The binder covered a mixed surface on a BrnT family toxin from an unclassified Martelella: a hydrophobic patch of strand and loop, bordered by helices bearing charged and polar side chains. All structures here were predicted, and each mutation's effect was judged by comparing computed interfaces, with nothing measured.

Target sequence: MKFEWDRAKSQRNQEKHGISFEDACRIFEGPVLTKRDDRFDYGEARFTSIGSIENLLIIVVVHTDRNGRTRLISARRANRRERALFNDAIKRKT

Starting binder, 91 residues: MSIKKENVEELKKYFEEKVREIQKLLEEAKSIEEFEKIVEIFYDALDEVEEAEEKSGLEDDEESEEFEEVLEKFSKLFSKLIEKFRKLRKQ

The binder's second and third helices lay across the target's Ile19, Leu56, Leu57 and Ile59. Target Arg77, Arg80 and Arg83 lined one side, and Asp23 and Glu54 another. Each mutant was made from the running best, initially this starting design, and compared with it.

## Mutant 1: E51Q, S79Y, I82Y, F85R

Together, E51Q, S79Y, I82Y and F85R were predicted to diminish binding sharply. On the third helix, Tyr82 hydrogen-bonded to target Arg26 but gave up isoleucine's packing against target Ile19 and Leu57. Binder Tyr79 lost serine's hydrogen bonds, and Arg85 only grazed target Glu54 and Leu56, where phenylalanine had rested. Closer contact between binder Gln51 and target Arg80 apparently could not compensate.

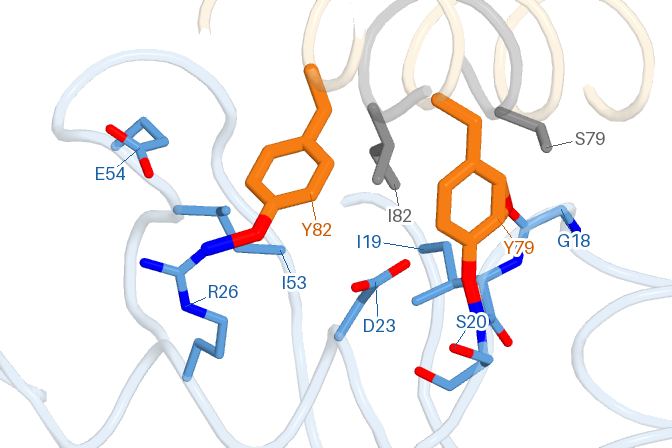
I82Y and S79Y near target Gly18, Ile19, Asp23 and Arg26, with old side chains gray, new ones orange and target residues blue. Only one of the repeated predictions is pictured each time, with dashes for its possible hydrogen bonds; the text follows the consensus of the predictions, so the two can differ.

## Mutant 2: F35W, V39M, F78G, R89Y

Predicted affinity was far lower with F35W, V39M, F78G and R89Y. The complex could not be modelled reliably, leaving only the old contacts to reason from. Binder Phe78 had sat against target Ile19, Leu57, Ile59 and Arg77, and glycine would leave that space empty. Binder Tyr89 also could not replace arginine's salt bridge to target Glu54.

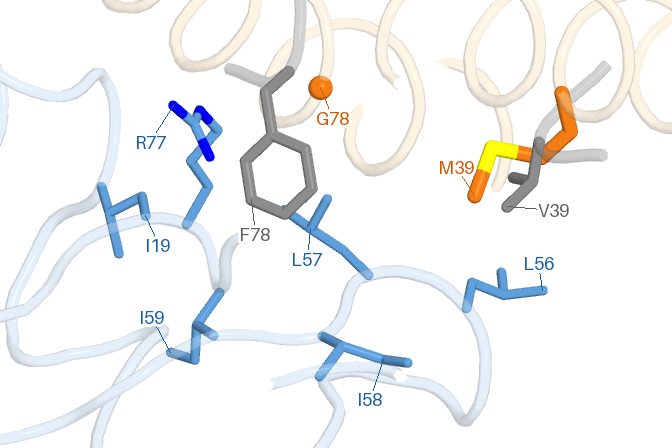
F78G and V39M beside target Ile19, Leu56, Leu57 and Ile59.

## Mutant 3: L46F, E51F, F78W, I82L

The set L46F, E51F, F78W and I82L was predicted to be very harmful, and gave no trustworthy binding mode. Binder Phe78 and Ile82 had both leaned on target Ile19 and Leu57. Enlarging one while reshaping the other may have spoiled that fit, although the two new phenylalanines on the second helix could also have contributed.

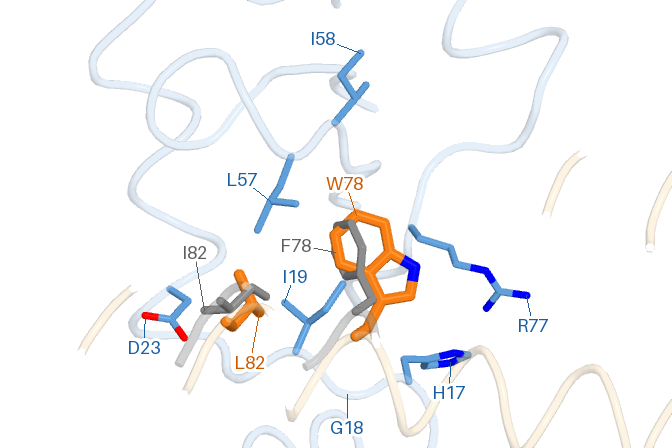
F78W and I82L with target Ile19, Asp23, Leu57 and Arg77.

## Mutant 4: D47E, F78A, F85A, R89K

Combining D47E, F78A, F85A and R89K lowered predicted affinity greatly, and the binder's placement became uncertain. Two mutations preserved charge, so suspicion fell on the alanines. They removed the rings that had covered the target's hydrophobic patch, around Ile19 and Ile59 at one end and Leu56 at the other.

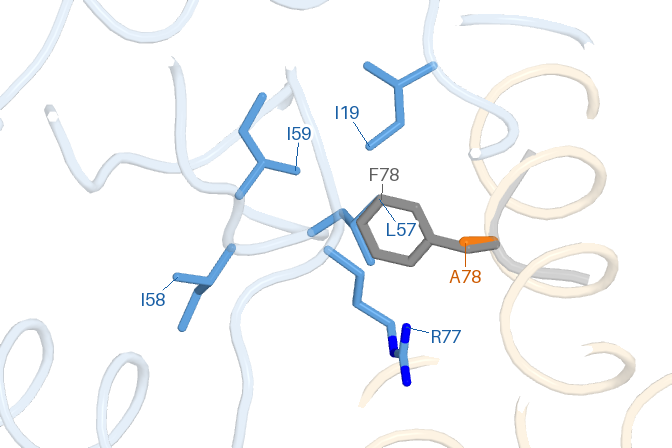
F78A facing target Ile19, Leu57, Ile59 and Arg77.

## Mutant 5: V39Y, F42D, D47K, I82E

V39Y, F42D, D47K and I82E were predicted to diminish binding severely. No dependable complex emerged, but the chemistry suggested two conflicts. Binder Lys47 put a positive charge where aspartate had paired with target Arg83. Binder Glu82 put a negative one beside target Asp23, at a position that had packed on hydrophobic side chains.

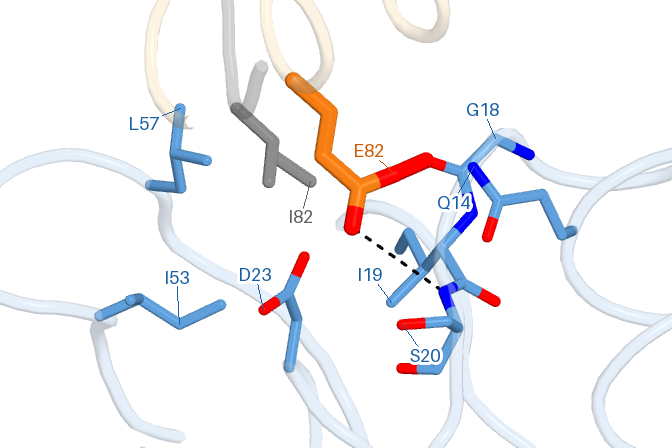
I82E among target Ile19, Asp23 and Leu57.

## Mutant 6: Y43I, E51R, F78L, I82Y

With Y43I, E51R, F78L and I82Y, predicted affinity fell steeply and the docking was unresolved. Isoleucine could not supply the hydrogen bond from binder Tyr43 to the backbone of target Ile58, and binder Arg51 risked repelling target Arg80. Both third-helix mutations altered side chains on the hydrophobic patch, so no single cause stood out.

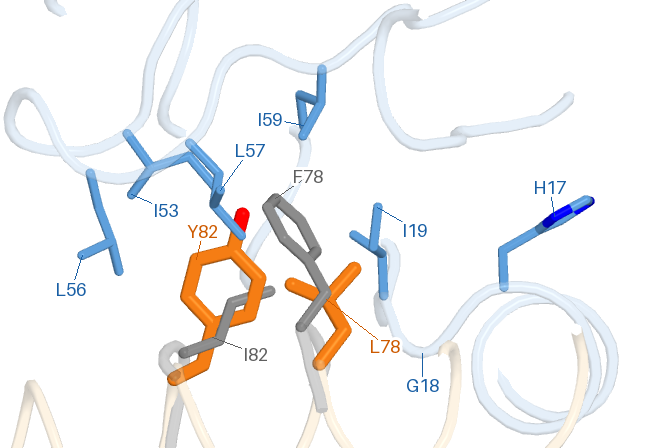
I82Y and F78L near target Ile19, Leu57 and Ile59.

## Mutant 7: F42V, L46G, D47E, E50L

The second-helix mutations F42V, L46G, D47E and E50L were predicted to be harmful. Binder Glu47 kept the salt bridge to target Arg83 and added a hydrogen bond to the backbone of Arg80. However, binder Val42, Gly46 and Leu50 had no lasting hold on the target, and Glu54 lost its salt bridge to target Arg80. The target's arginines seemed less well served overall.

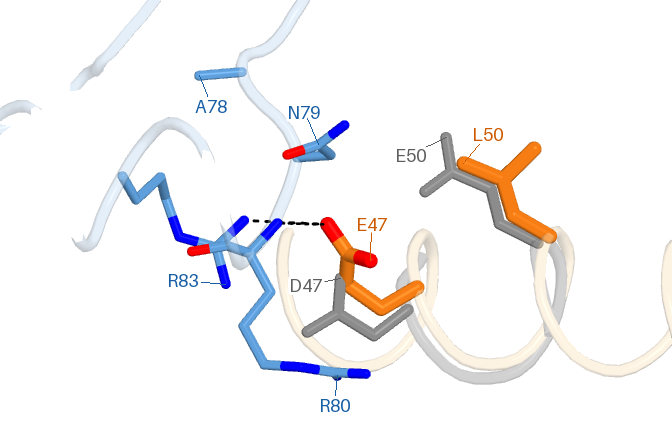
D47E and E50L near target Asn79, Arg80 and Arg83, with the old binder superposed on the new pose.

## Mutant 8: Y43M, F78Y, L81D, I82F

Y43M, F78Y, L81D and I82F brought a large drop in predicted affinity, with no convincing arrangement of the two chains. Binder Leu81 had touched target Leu57, a poor neighbour for an aspartate. Binder Met43 lacked tyrosine's hydrogen-bonding hydroxyl, and the bulkier residues at 78 and 82 may have crowded the patch.

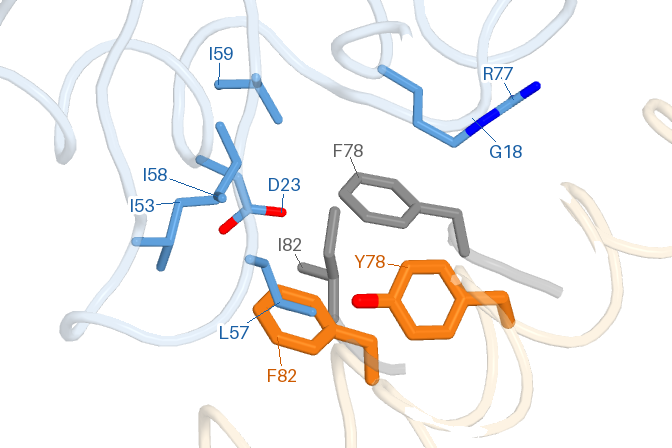
F78Y and I82F near target Leu57, Ile58 and Ile59, with the mutant superposed on the earlier design's pose.

## Mutant 9: E50T, E51T, I82K, R86N

The combination of E50T, E51T, I82K and R86N was predicted to be highly harmful, and its geometry remained doubtful. It removed the salt bridges from binder Glu50 to target Arg83 and from binder Arg86 to target Asp23. Binder Lys82 might have reached Asp23 instead, but probably at the expense of hydrophobic packing.

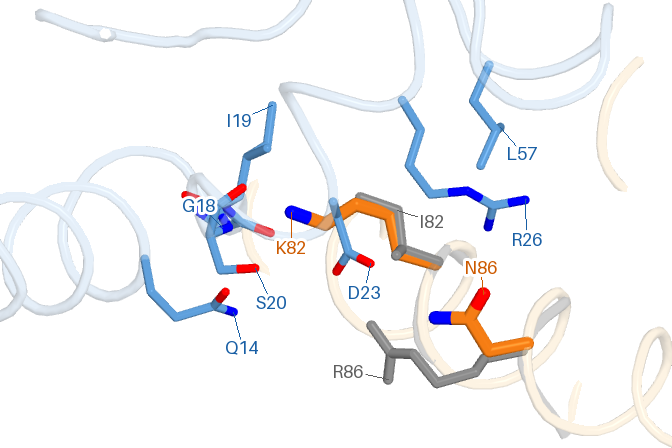
I82K and R86N near target Ile19, Asp23 and Arg26, with the mutant overlaid on the earlier design's pose.

## Mutant 10: D44Q, D47N, S79K, R86K

D44Q, D47N, S79K and R86K were predicted to boost binding. Where binder Ser79 had hydrogen-bonded to target Gln14 and Gly18, lysine reached the backbone of Glu15 and Lys16 and lay along His17 and Gly18. An amine suits the exposed carbonyls at a helix end, which may explain some of the gain.

Binder Lys86 retained the salt bridge to target Asp23, Asn47 hydrogen-bonded to target Arg83 in place of a salt bridge, and position 44 stayed off the interface. No mutation could be credited individually, and all four were carried into the new running best.

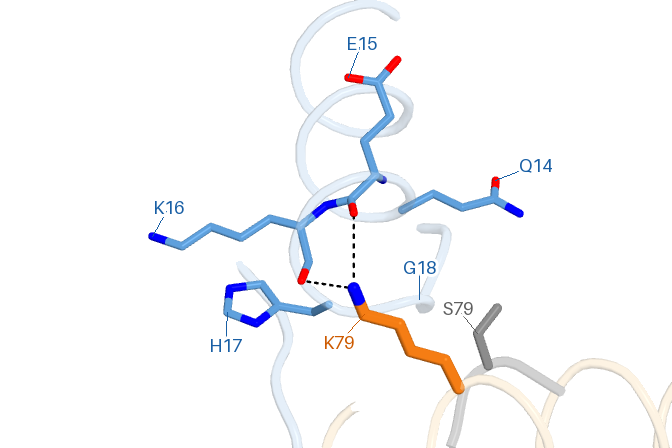
S79K alongside target Gln14, Glu15, Lys16, His17 and Gly18.

## Mutant 11: E36A, V39I, F78L, R89Q

Taken together, E36A, V39I, F78L and R89Q were predicted to be harmless, with no clear gain. Binder Leu78 kept all of phenylalanine's partners and added target Gly18, suggesting that an aromatic ring was not essential. Binder Ile39 still packed on target Leu57, while Ala36 drew back from target Leu56 and Gln89 lost the salt bridge to target Glu54. None of these was kept.

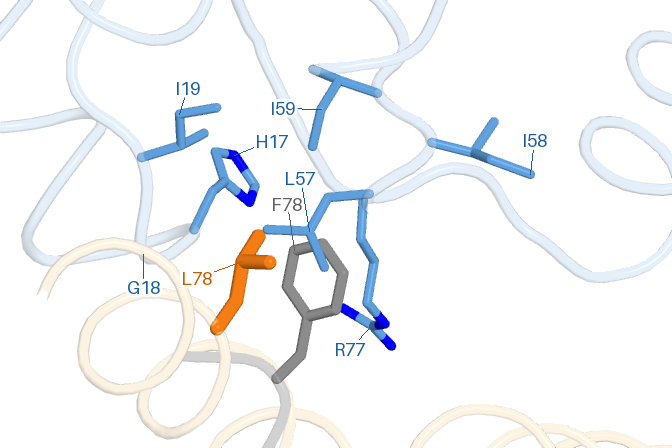
F78L against target Gly18, Ile19, Leu57, Ile59 and Arg77.

## Mutant 12: Y43V, E54Y, F78V, F85N

Predicted affinity was much lower after Y43V, E54Y, F78V and F85N. Binder Val43 lost tyrosine's hold on target Ile58 and Arg83, Tyr54 lost the salt bridge to target Arg80, and Val78 no longer reached target Ile59. A hydrogen bond from binder Asn85 to target Glu54 was apparently too little to offset these losses.

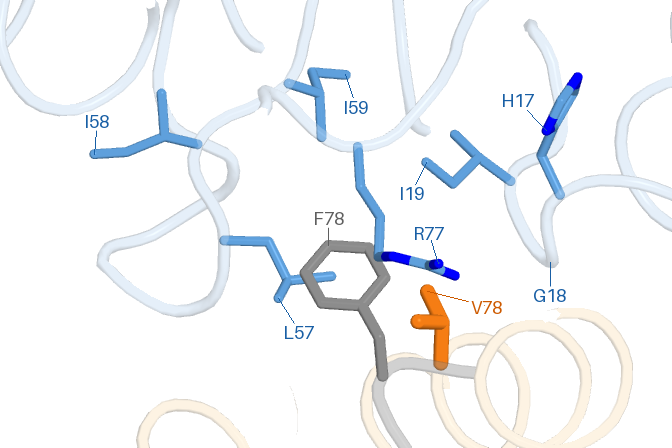
F78V with target Gly18, Ile19, Leu57, Ile59 and Arg77.

## Mutant 13: F78Y

On its own, F78Y was predicted to diminish binding. The added hydroxyl found the backbone of target Ile58, but the ring lost target Leu57, and binder Ile82 lost target Ile19. The hydrogen bond probably did not repay the cost of burying a polar group and disturbing the packing.

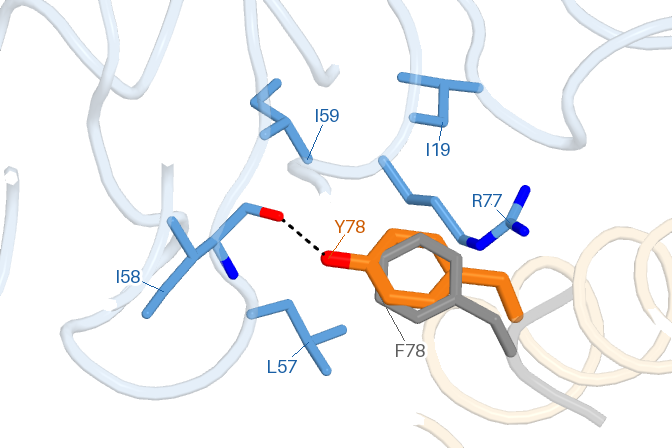
F78Y beside target Ile19, Leu57, Ile58, Ile59 and Arg77.

## Mutant 14: E50Q

The single mutation E50Q was predicted to be very harmful. In the running best, binder Glu50 formed salt bridges with target Arg77 and Arg83. Glutamine, similar in size but neutral, made only a hydrogen bond to the backbone of target Arg80. With binder position 47 already neutral, this cluster of arginines was probably left short of negative charge.

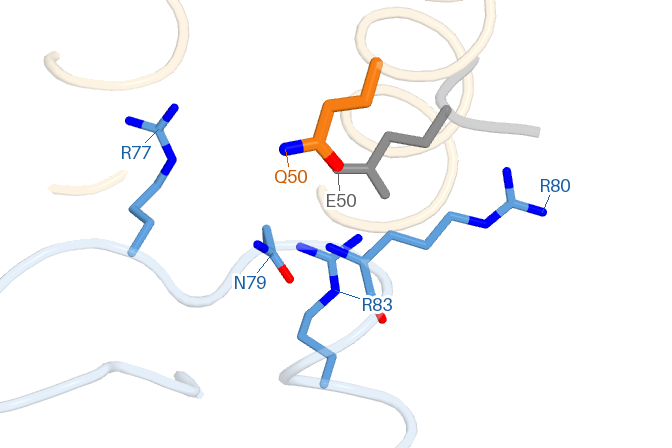
E50Q near target Arg77, Arg80 and Arg83.

## Mutant 15: L46D

Predicted affinity was higher with L46D alone. Leucine had packed against target Arg77 and Arg83, whereas aspartate kept contact with Arg77 and formed a salt bridge to it. Binder Phe42 also settled against that arginine, and Tyr43 gained a hydrogen bond to the backbone of target Leu56.

Binder Glu50 lost its salt bridges, so the benefit may have come from a better-placed counter-charge and more negative charge nearby. This mutant became the running best.

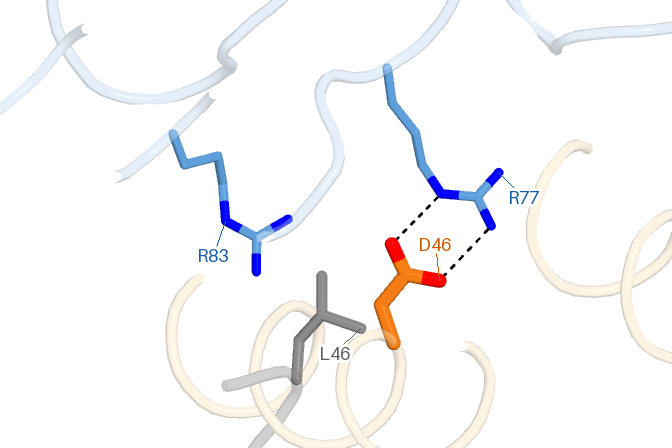
L46D next to target Arg77 and Arg83.

## Mutant 16: F74L, K79E, L81Y, I82L

F74L, K79E, L81Y and I82L were predicted to diminish binding greatly. Binder Leu74 remained marginal, Tyr81 and Leu82 still touched target Leu57, and Glu79 hydrogen-bonded to target Gln14. Binder Leu82 lost target Asp23, and both Asp46 and Ser75 loosened their hold on target Arg77. These modest changes did not fully explain the loss, though reversing the charge at 79 may have contributed.

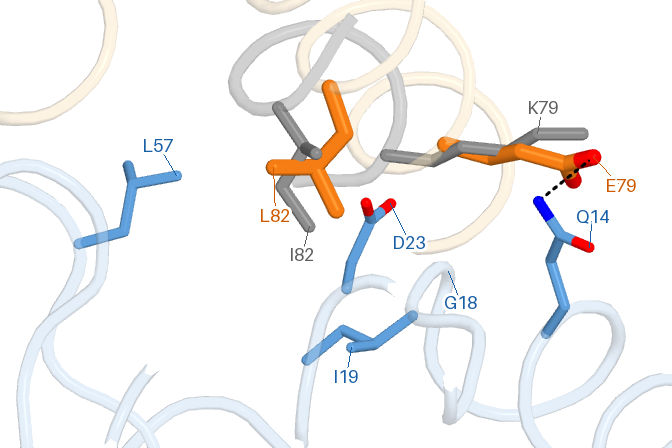
I82L and K79E near target Gln14, Gly18, Ile19, Asp23 and Leu57.

## Mutant 17: V39L

V39L left predicted affinity essentially unchanged. Leucine reached target Leu56 as well as valine's partner Leu57, but binder Phe35 lost Leu56 and binder Leu81 lost Leu57. The packing seemed merely redistributed, and the mutation was not kept.

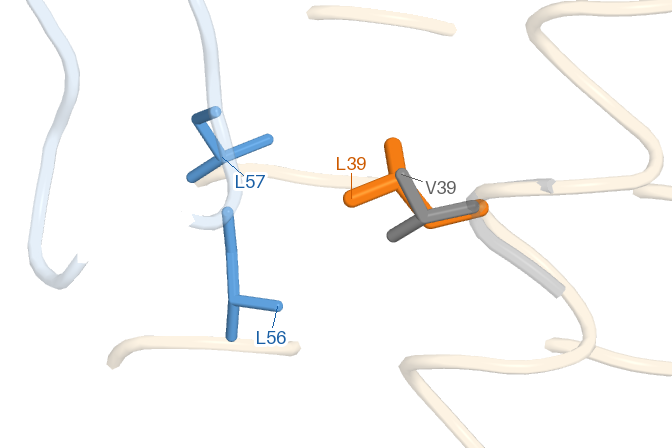
V39L against target Leu56 and Leu57.

## The final design

The best design overall was mutant 15, carrying D44Q, L46D, D47N, S79K and R86K. Its complex was modelled with confidence, and its predicted affinity was far higher than that of the start.

Final binder: MSIKKENVEELKKYFEEKVREIQKLLEEAKSIEEFEKIVEIFYQADNEVEEAEEKSGLEDDEESEEFEEVLEKFSKLFKKLIEKFKKLRKQ

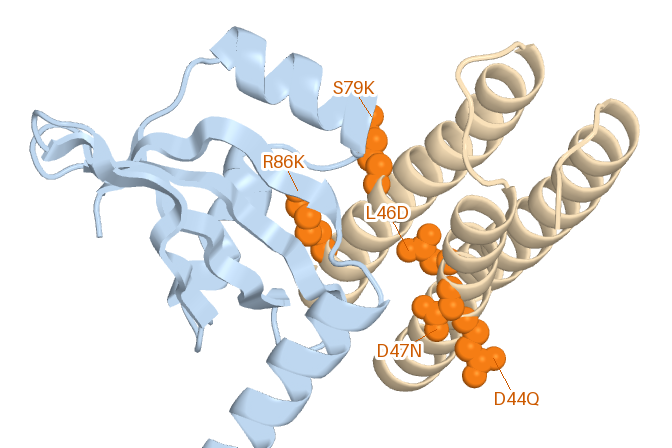
The whole final complex, with the target pale blue, the binder pale orange and side chains that differ from the start as orange spheres.

## What this target wants

The predictions favored hydrophobic cover over the target's Ile19, Leu56, Leu57 and Ile59. At binder position 78 that meant phenylalanine, with leucine tolerated in one combination and tyrosine unfavorable. Every mutant that replaced binder Ile82 or Tyr43 fared much worse, though always with other mutations present, so isoleucine's packing and tyrosine's backbone hydrogen bonds looked worth keeping. Binder Phe35, Leu81, Phe85 and an aliphatic residue at 39 completed the cover.

Around it, the predictions favored complementary charge. The target's arginines were best met by aspartate at binder position 46 and glutamate at 50, with neutral asparagine acceptable at 47. Lysines at binder positions 79 and 86, favored as part of a group, lay against target Gly18 and Asp23 respectively. The changes to avoid appeared to be very small, oversized or charged side chains at the center of the hydrophobic patch, and too little negative charge facing the arginines.